Student: The target is a DUF551 domain-containing protein from Gammaproteobacteria, with this sequence: MTTPETIQDIEIYAKNLKLADIRSWLESCFTSVETAQSGKVVHDLILDGNIPLMIVENAVGKAWTSIWFKSPHTPWSDDRECARSLQSFAGCRVRANAAPWSDGEDMDEWWQVTESGEESTVSWPNAG

The starting binder is a nanobody, numbered sequentially along its chain: QVQLVESGGGLVQPGGSLRLSCAASGSIFSLYDHGWYRQAPGKQRELVAHITSDGYTVYADSVKGRFTISRDNAKNTVYLQMNSLKPEDTAVYYCNEEPGKRSLIGLRLAEELASWGQGTQVTVSS

Computed backbone of the complex, before any changes:
């Protein structure tokens, strides 16, 4: 059964990754990467002319950067696939929501791929 | 570098109308959520109306049916149409711009990263 509200965007969190490395990864995944606005910690980009992306540095403490694609038109089918792409490219730790959710009891549960590529489920207290 | 400038405030009699405008610069306006808040003397700032980047609106119970939030992405401007004004609507009105919310982390970020205007006074008195 197909529903229009599923997979509207992609949101991942990368640990200890610099903006320049995120941009390099995006350039490997998309044809054009344009910075539309860049502030101290919030950076708005447009990918391939029509895919909005918001990057927020220091999203959880100083170590985690939020990367939020506000479009269903990315090359990944879900957050985990996107997270794996970034980890493969940069060797960084990446977290995503543990989707698909079975119910609200798992809202603090996150999926993670480590710097070495190991995948697991972790509890992330700041998320809840 | 985000700047928000409110205008359209003033003195109006009860039952009257005002239209507030908030001109934004320094951001990609269409990607953000926007809102109007108000603060009366001695009171905490409270939400009046909110519009998400995809157009969903939320209103405080006290203004439903009288106030309308809207935006014009071509002009980078958010509006508050205020009808049937009452003395209790007297306050300084502030607009804000904030990142959208997807998760509980996003809710905290929106509060931390919101940009605010300087405010415009609305006074409703006979």
């Amino acid at each position: 059964m197909t529903t229009p509200e599923t997979i509207q965007d992609i949101e991942i969190y990368a640990k200890n990754l610099k903006l320049a490395d995120i941009r390099s990864w995006l350039e490997s995944c998309f044809t054009s990467v344009e910075t539309a606005q860049s502030g101290k910690v919030v950076h708005d980009l447009i990918l391939d002319g029509n895919i909005p992306l918001m990057i927020v540095e220091n999203a959880v403490g100083k170590a985690w950067t939020s990367i939020w694609f506000k479009s269903p038109h990315t090359p990944w089918s879900d957050d985990r696939e996107c997270a794996r792409s970034l980890q493969s490219f940069a060797g960084c730790r990446v977290r995503a929501n543990a989707a698909p959710w079975s119910d609200g009891e798992d809202m603090d549960e996150w999926w993670q791929v480590t710097e070495s590529g190991e995948e697991s489920t972790v509890s992330w207290p700041n998320a809840g | 570098q985000v700047q928000l400038v409110e205008s359209g405030g003033g003195l109006v009699q009860p039952g009257g109308s005002l239209r507030l405008s908030c001109a934004a610069s320094g951001s990609i306006f269409s990607l953000y959520d926007h809102g109007w808040y108000r603060q009366a003397p001695g009171k905490q700032r409270e939400l009046v109306a909110h519009i998400t980047s995809d157009g969903y609106t939320v209103y405080a119970d006290s203004v439903k049916g009288r106030f309308t939030i809207s935006r014009d992405n071509a002009k980078n401007t958010v509006y508050l149409q205020m009808n049937s004004l009452k003395p209790e609507d007297t306050a300084v009105y502030y607009c804000n711009e904030e990142p959208g919310k997807r998760s509980l982390i996003g809710l905290r970020l929106a509060e931390e990263l919101a940009s605010w205007g300087q405010g415009t006074q609305v006074t409703v008195s006979s």

Where do they meet?

Tutor: Largely on the target's strands and neighbouring loops. Binder CDR1 lies by target Gln37, Asp44, Pro52 and Lys70, while CDR3 reaches hydrophobic residues such as Tyr13, Met54 and Trp110, and the acidic Asp9 and Asp79. All structures and outcomes here are model predictions, untested by experiment. Each step is compared with the baseline, the best design so far.

Student: What happens with p.Gly26Tyr + p.Pro99Lys?

Tutor: The pair ranks lower. Binder Gly26 had a backbone hydrogen bond to target Gln37, and Pro99 rested against target Met54. The variant cannot be placed reliably, so its contacts are unknown. Extra bulk or a charge beside methionine could be responsible.

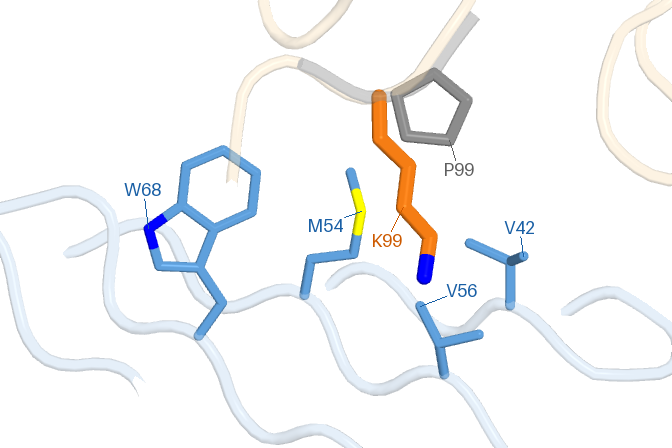
The mutation p.Pro99Lys, overlaid on the earlier pose near target Val42, Met54, Val56 and Trp68, with the old side chain gray, the new orange and target residues blue. The close-ups each come from a single predicted structure, whose polar contacts are dashed; the text follows the consensus of the predictions, so the two can differ.

Student: And p.Tyr32Leu?

Tutor: It is predicted to weaken binding, and leaves the pose uncertain. Binder Tyr32 hydrogen-bonds to target Asp44 while leaning on Met54. Leucine is hydrophobic but has neither ring nor hydroxyl, so it probably cannot serve both partners.

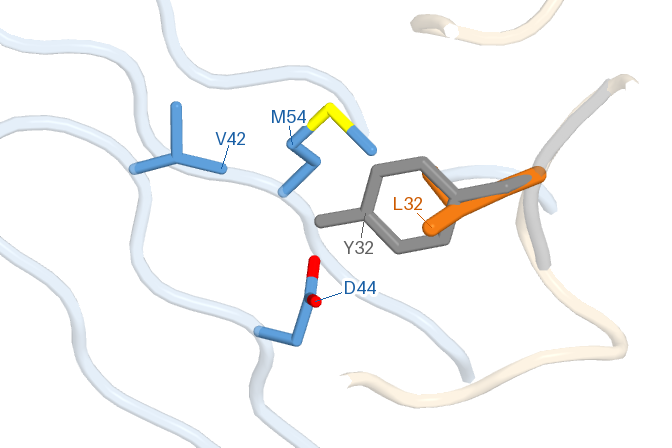
The mutation p.Tyr32Leu, overlaid on the earlier pose near target Val42, Asp44 and Met54.

Student: What about its neighbour, with p.Leu31Lys?

Tutor: Predicted affinity falls, with no dependable pose. Binder Leu31 sits against target Pro52 and hydrogen-bonds through its backbone to Lys70. Lysine may fit that nonpolar contact poorly, and would bring like charges together.

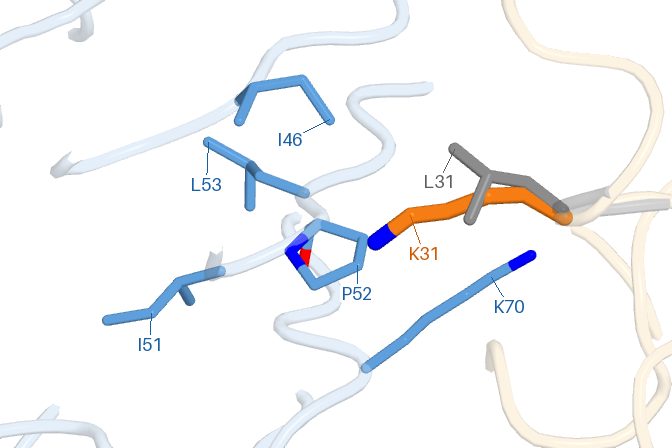
The mutation p.Leu31Lys, overlaid on the earlier pose near target Ile46, Pro52 and Lys70.

Student: How does p.Leu31Gly + p.Ile105Asn fare?

Tutor: It is expected to hurt. Glycine removes the side chain facing target Pro52, and polar asparagine replaces an isoleucine nestled among target Tyr13, Trp110 and Trp124. Either hydrophobic loss might matter, but the pose is unresolved.

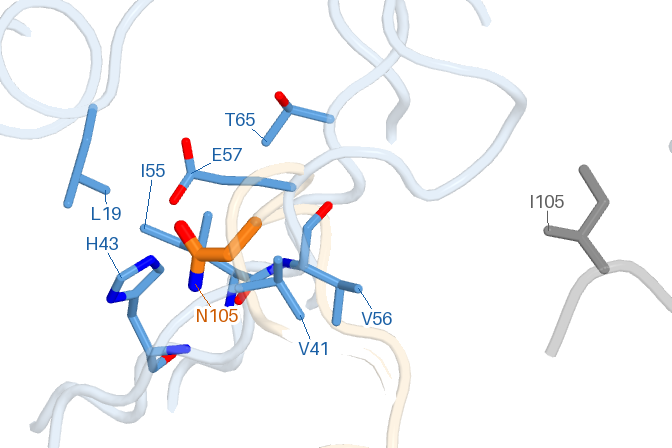
The mutation p.Ile105Asn, overlaid on the earlier pose, with target Val41, His43, Ile55 and Val56.

Student: Next is p.Pro99Ala + p.Gly100Pro + p.Arg108Asn.

Tutor: That ranks lower, without a trustworthy pose. Binder Pro99 contacted target Met54, Gly100 only brushed target Trp68, and Arg108 had no consistent partner. Moving a rigid proline along CDR3 could reshape the loop, though no mutation is isolated.

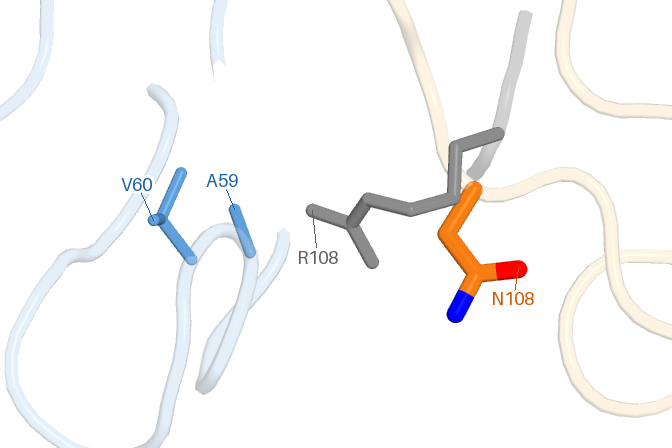
The mutation p.Arg108Asn, overlaid on the earlier pose near target Ala59 and Val60.

Student: What does p.Leu31Ile + p.Gly100Ala + p.Leu113Tyr do?

Tutor: It is predicted to be damaging, and the placement is unreliable. It changes the branching beside target Pro52, adds a methyl near target Trp68, and enlarges binder Leu113, which lay against target Val42 and Val56. Poor shape matching is a possible cause.

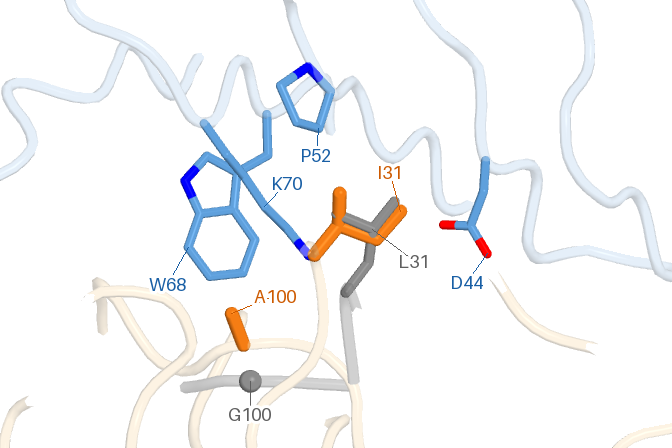
The mutations p.Leu31Ile + p.Gly100Ala, with target Asp44, Pro52, Trp68 and Lys70.

Student: And p.Pro99Ser + p.Ile105Leu + p.Leu113Ile?

Tutor: Predicted affinity falls, with no clear pose. Serine puts a polar group where proline met target Met54. The other swaps, by the target's aromatic cluster and valines, preserve hydrophobicity but alter shape. Their effects cannot be separated.

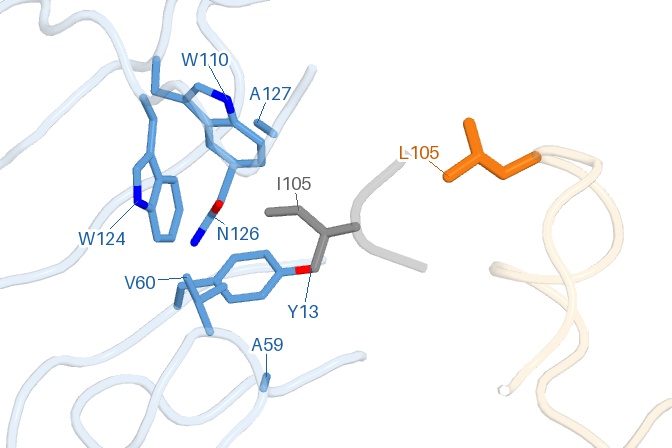
The mutation p.Ile105Leu, overlaid on the earlier pose near target Tyr13, Trp110 and Trp124.

Student: What about p.Tyr32Asn + p.Pro99Tyr?

Tutor: This is expected to hurt, and the model settles on no arrangement. Both original residues touched target Met54. Asparagine may be too short to reproduce Tyr32's bond to target Asp44, and tyrosine may be too large for proline's place.

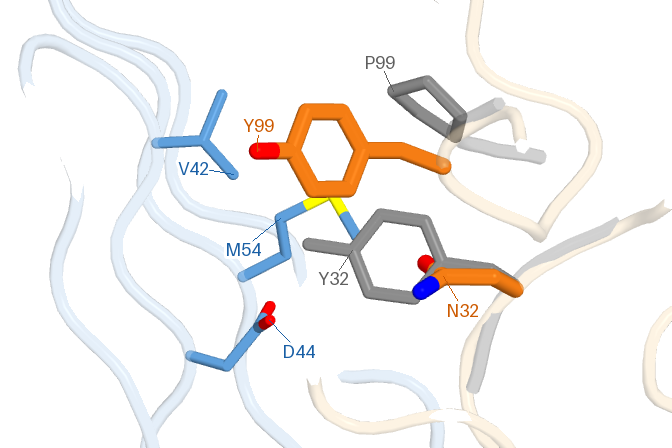
The mutations p.Tyr32Asn + p.Pro99Tyr, overlaid on the earlier pose near target Val42, Asp44 and Met54.

Student: What happens with p.Lys101Gly?

Tutor: It ranks far higher and becomes the baseline. Lysine and glycine both merely graze target Trp68, so the new bonds lie elsewhere: binder Pro99's backbone to target Lys70, binder Ser103 to target Tyr13, and binder Arg108 to the backbone of target Ala127. Glycine's small size and flexibility may let CDR3 settle more closely.

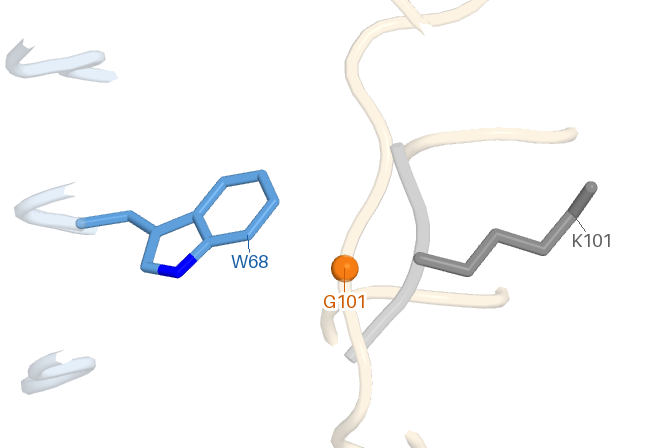
The mutation p.Lys101Gly, with target Trp68.

Student: From there, p.Asp54Tyr + p.Ile105Leu?

Tutor: The pair is predicted to be tolerated, ranking about level, and is not kept. In CDR2, position 54 trades a glancing contact with target Ile7 for one with Asp9. Binder Leu105 retains the aromatic cluster but loses target Ala127. Binder Arg102 gains bonds to target Asp9 and Glu11, while Ser103 and Arg108 lose bonds, so the changes may cancel.

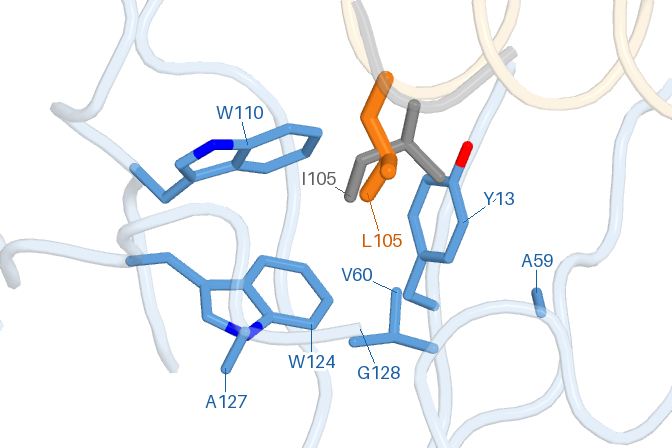
The mutation p.Ile105Leu, with target Tyr13, Val60, Trp110, Trp124 and Ala127.

Student: How about p.Pro99Ala + p.Leu109Val?

Tutor: It is predicted to weaken binding. Alanine still touches target Met54 but lacks the backbone bond to Lys70. Valine keeps target Ala59 but no longer reaches Val56. Binder Gly106 gains a bond to target Tyr13, yet others disappear, suggesting that the smaller side chains loosen the fit.

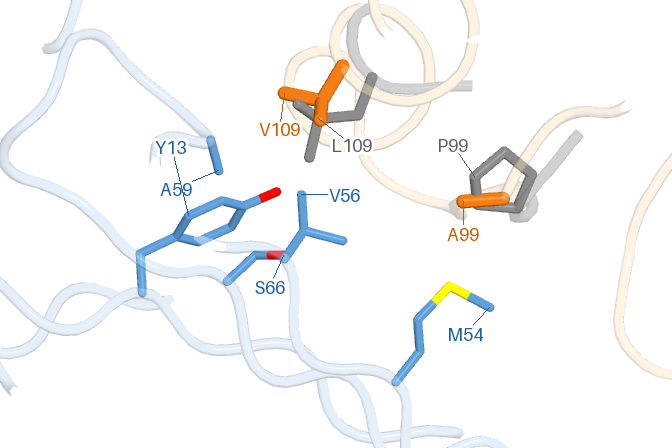
The mutations p.Pro99Ala + p.Leu109Val, with target Met54, Val56 and Ala59.

Student: And p.Ile28Trp + p.Gly101Trp?

Tutor: That ranks lower. Binder Ile28 lay against target Ala36 and Gln37, with a backbone bond to the latter; tryptophan meets target Ile46 instead. Binder Leu31 and Tyr32 lose their packing against target Asp44, and Trp101 only skims target Trp68. The added bulk seems to disturb more than it contributes.

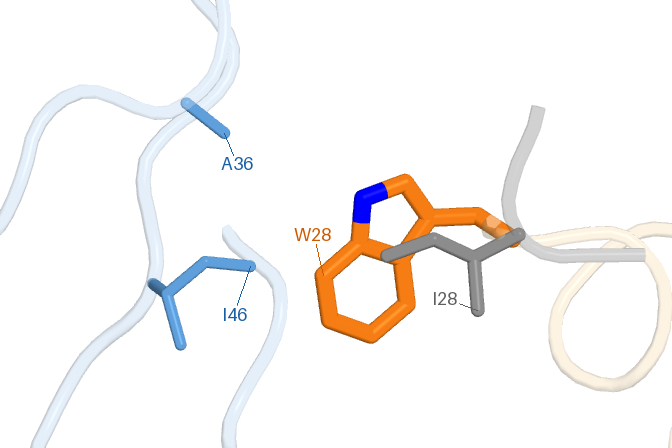
The mutation p.Ile28Trp, with the old binder overlaid on the new pose, near target Ala36 and Ile46.

Student: What does p.Gly26Pro + p.Leu31Ile + p.Arg108Gln give?

Tutor: Predicted affinity falls. Proline, which has no backbone NH, loses the bond to target Gln37. Isoleucine keeps target Pro52 but gives up Asp44 and Lys70. Glutamine loses arginine's bonds to the target backbone at Ala59 and Ala127. Gains elsewhere apparently fail to compensate.

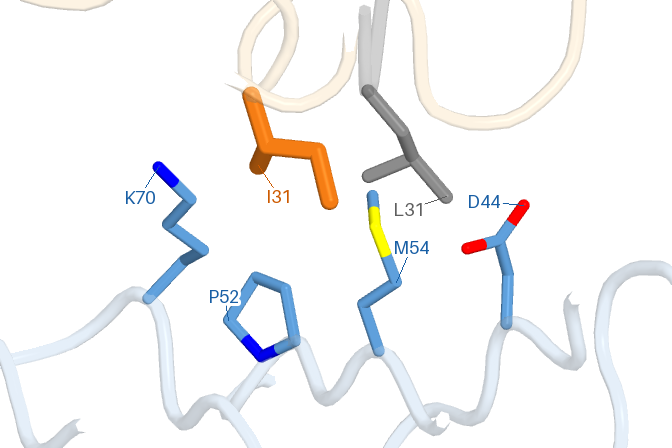
The mutation p.Leu31Ile, with target Asp44, Pro52, Met54 and Lys70.

Student: Next is p.Ser103Leu + p.Ile105Leu + p.Gly106Leu.

Tutor: This is predicted to be advantageous, and all three mutations enter the baseline. Binder Ser103 hydrogen-bonded to target Glu11 and Tyr13; leucine instead lies against Tyr13 and Trp110. The pose shifts: position 105 leaves the aromatic cluster, and neither it nor Leu106 has a consistent partner. Binder Ile28 moves from target Gln37 to Asp44 and Ile46. Leu103's hydrophobic contact is a plausible contributor, but it is not isolated from the rearrangement.

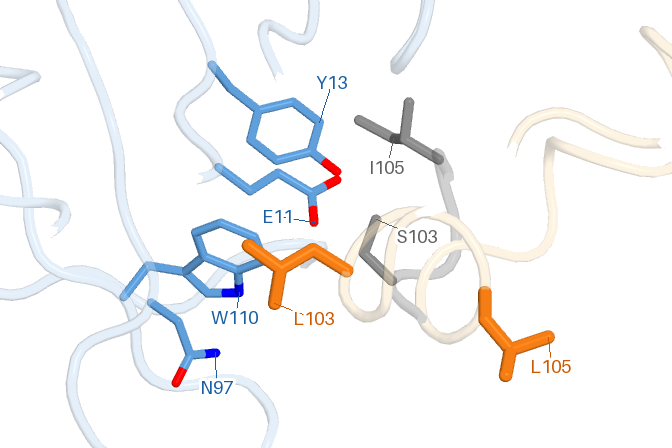
The mutations p.Ser103Leu + p.Ile105Leu, with the old binder overlaid on the new pose, near target Glu11, Tyr13, Asn97 and Trp110.

Student: What about p.Ser30Gly + p.Asp54Tyr?

Tutor: It is predicted to strengthen binding, and both are carried forward. Position 30 keeps its backbone bond to target Lys70. Binder Asp54 had a salt bridge with that lysine but sat near the like-charged target Asp9. Tyrosine hydrogen-bonds to Asp9 and rests against target Trp68 and Lys70, although binder Arg71 now approaches Lys70's positive charge.

Student: Why does tyrosine fare differently from its earlier appearance?

Tutor: Perhaps the shifted pose brings those partners within reach. The accompanying mutation also differs, so tyrosine cannot take sole credit.

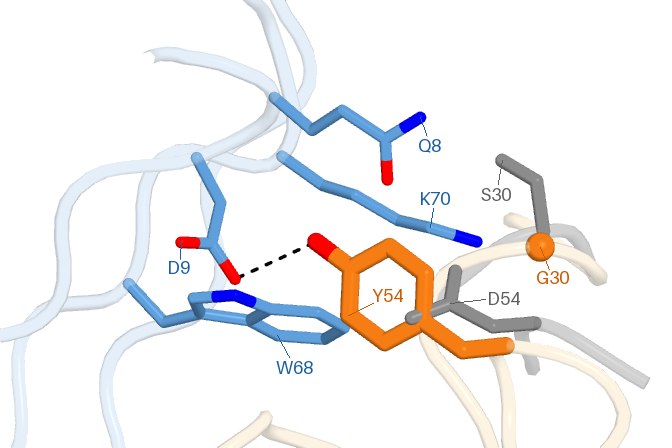
The mutations p.Ser30Gly + p.Asp54Tyr, with target Asp9, Trp68 and Lys70.

Student: And p.Gly101Arg + p.Leu103Ser?

Tutor: It ranks far lower, and the pose moves. Serine hydrogen-bonds to target Glu11 but loses leucine's contacts with Tyr13, Asn97 and Trp110. Arginine only brushes target Trp68, and binder Arg102 loses its backbone bond to Glu11. Lost hydrophobic contact and lost loop freedom could both contribute.

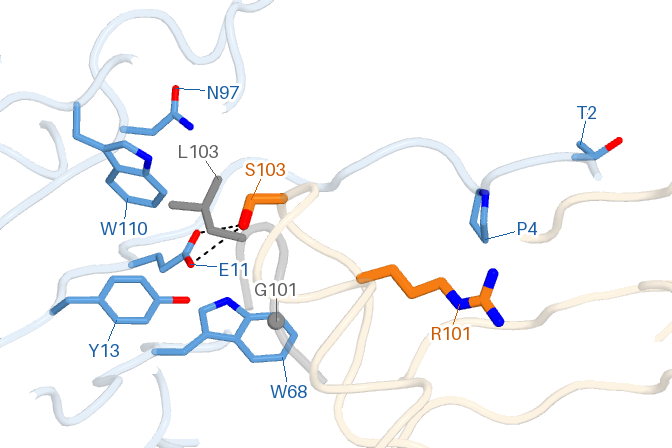
The mutations p.Gly101Arg + p.Leu103Ser, with target Glu11, Tyr13, Trp68 and Trp110.

Student: What does p.Leu31Ile do alone?

Tutor: It is expected to hurt. Both side chains touch target Asp44, Pro52, Met54, Trp68 and Lys70, and binder Leu109 even gains target Ala59, so the contacts do not explain the result.

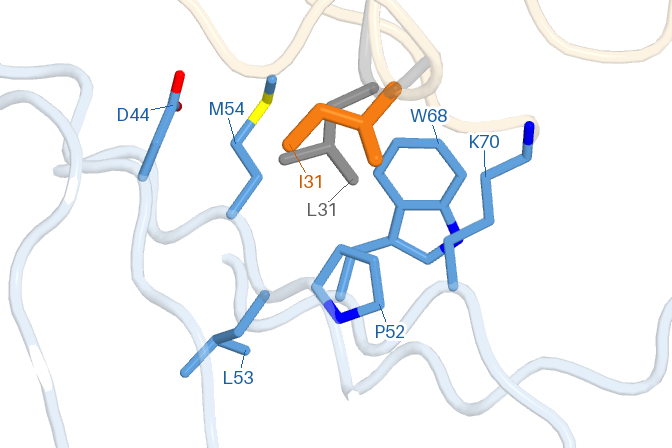
The mutation p.Leu31Ile, with target Asp44, Pro52, Met54, Trp68 and Lys70.

Student: Which design is best overall?

Tutor: The one carrying p.Ser30Gly + p.Asp54Tyr + p.Lys101Gly + p.Ser103Leu + p.Ile105Leu + p.Gly106Leu. It ranks far higher than the start, with a confidently predicted interface. Its sequence is: QVQLVESGGGLVQPGGSLRLSCAASGSIFGLYDHGWYRQAPGKQRELVAHITSYGYTVYADSVKGRFTISRDNAKNTVYLQMNSLKPEDTAVYYCNEEPGGRLLLLLRLAEELASWGQGTQVTVSS

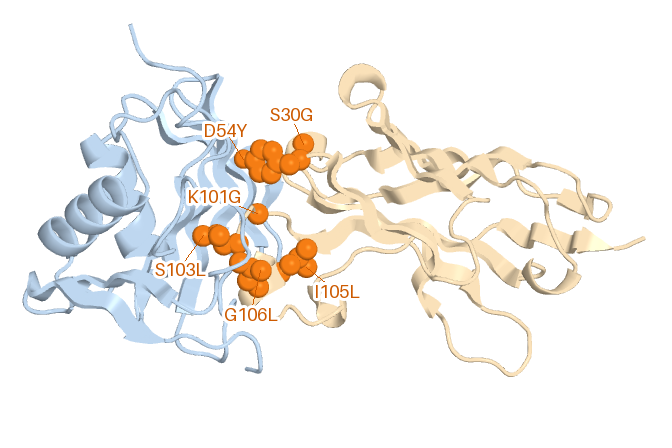
The whole final complex, with the target pale blue, the binder pale orange and side chains that differ from the start as orange spheres.

Student: So what does this target want from a binder?

Tutor: The predictions favor hydrophobic side chains around target Asp44, Pro52 and Met54, supplied by binder Ile28, Leu31, Tyr32 and Pro99, with Tyr32 also hydrogen-bonding to Asp44. Leu31 and Tyr32 have the clearest support, because single replacements rank lower.

In CDR3, they favor glycine at 101 and aliphatic side chains against the target's aromatic cluster. In the final model, binder Leu103 meets target Tyr13 and Trp110, while binder Leu107 covers those along with Val60 and Trp124. The backbone of binder residues 102 to 104 hydrogen-bonds to the target strand at Glu11 and Tyr13. Binder Arg102, never varied, forms salt bridges with target Asp9 and Asp79, and binder Tyr54 suits the spot between target Asp9, Trp68 and Lys70.

They disfavor lysine or even isoleucine at binder position 31, losing the tyrosine at 32, and long or bulky side chains at 101. On weaker evidence from combined mutations, they also argue against replacing Pro99, placing tryptophan at 28, or returning 103 to serine.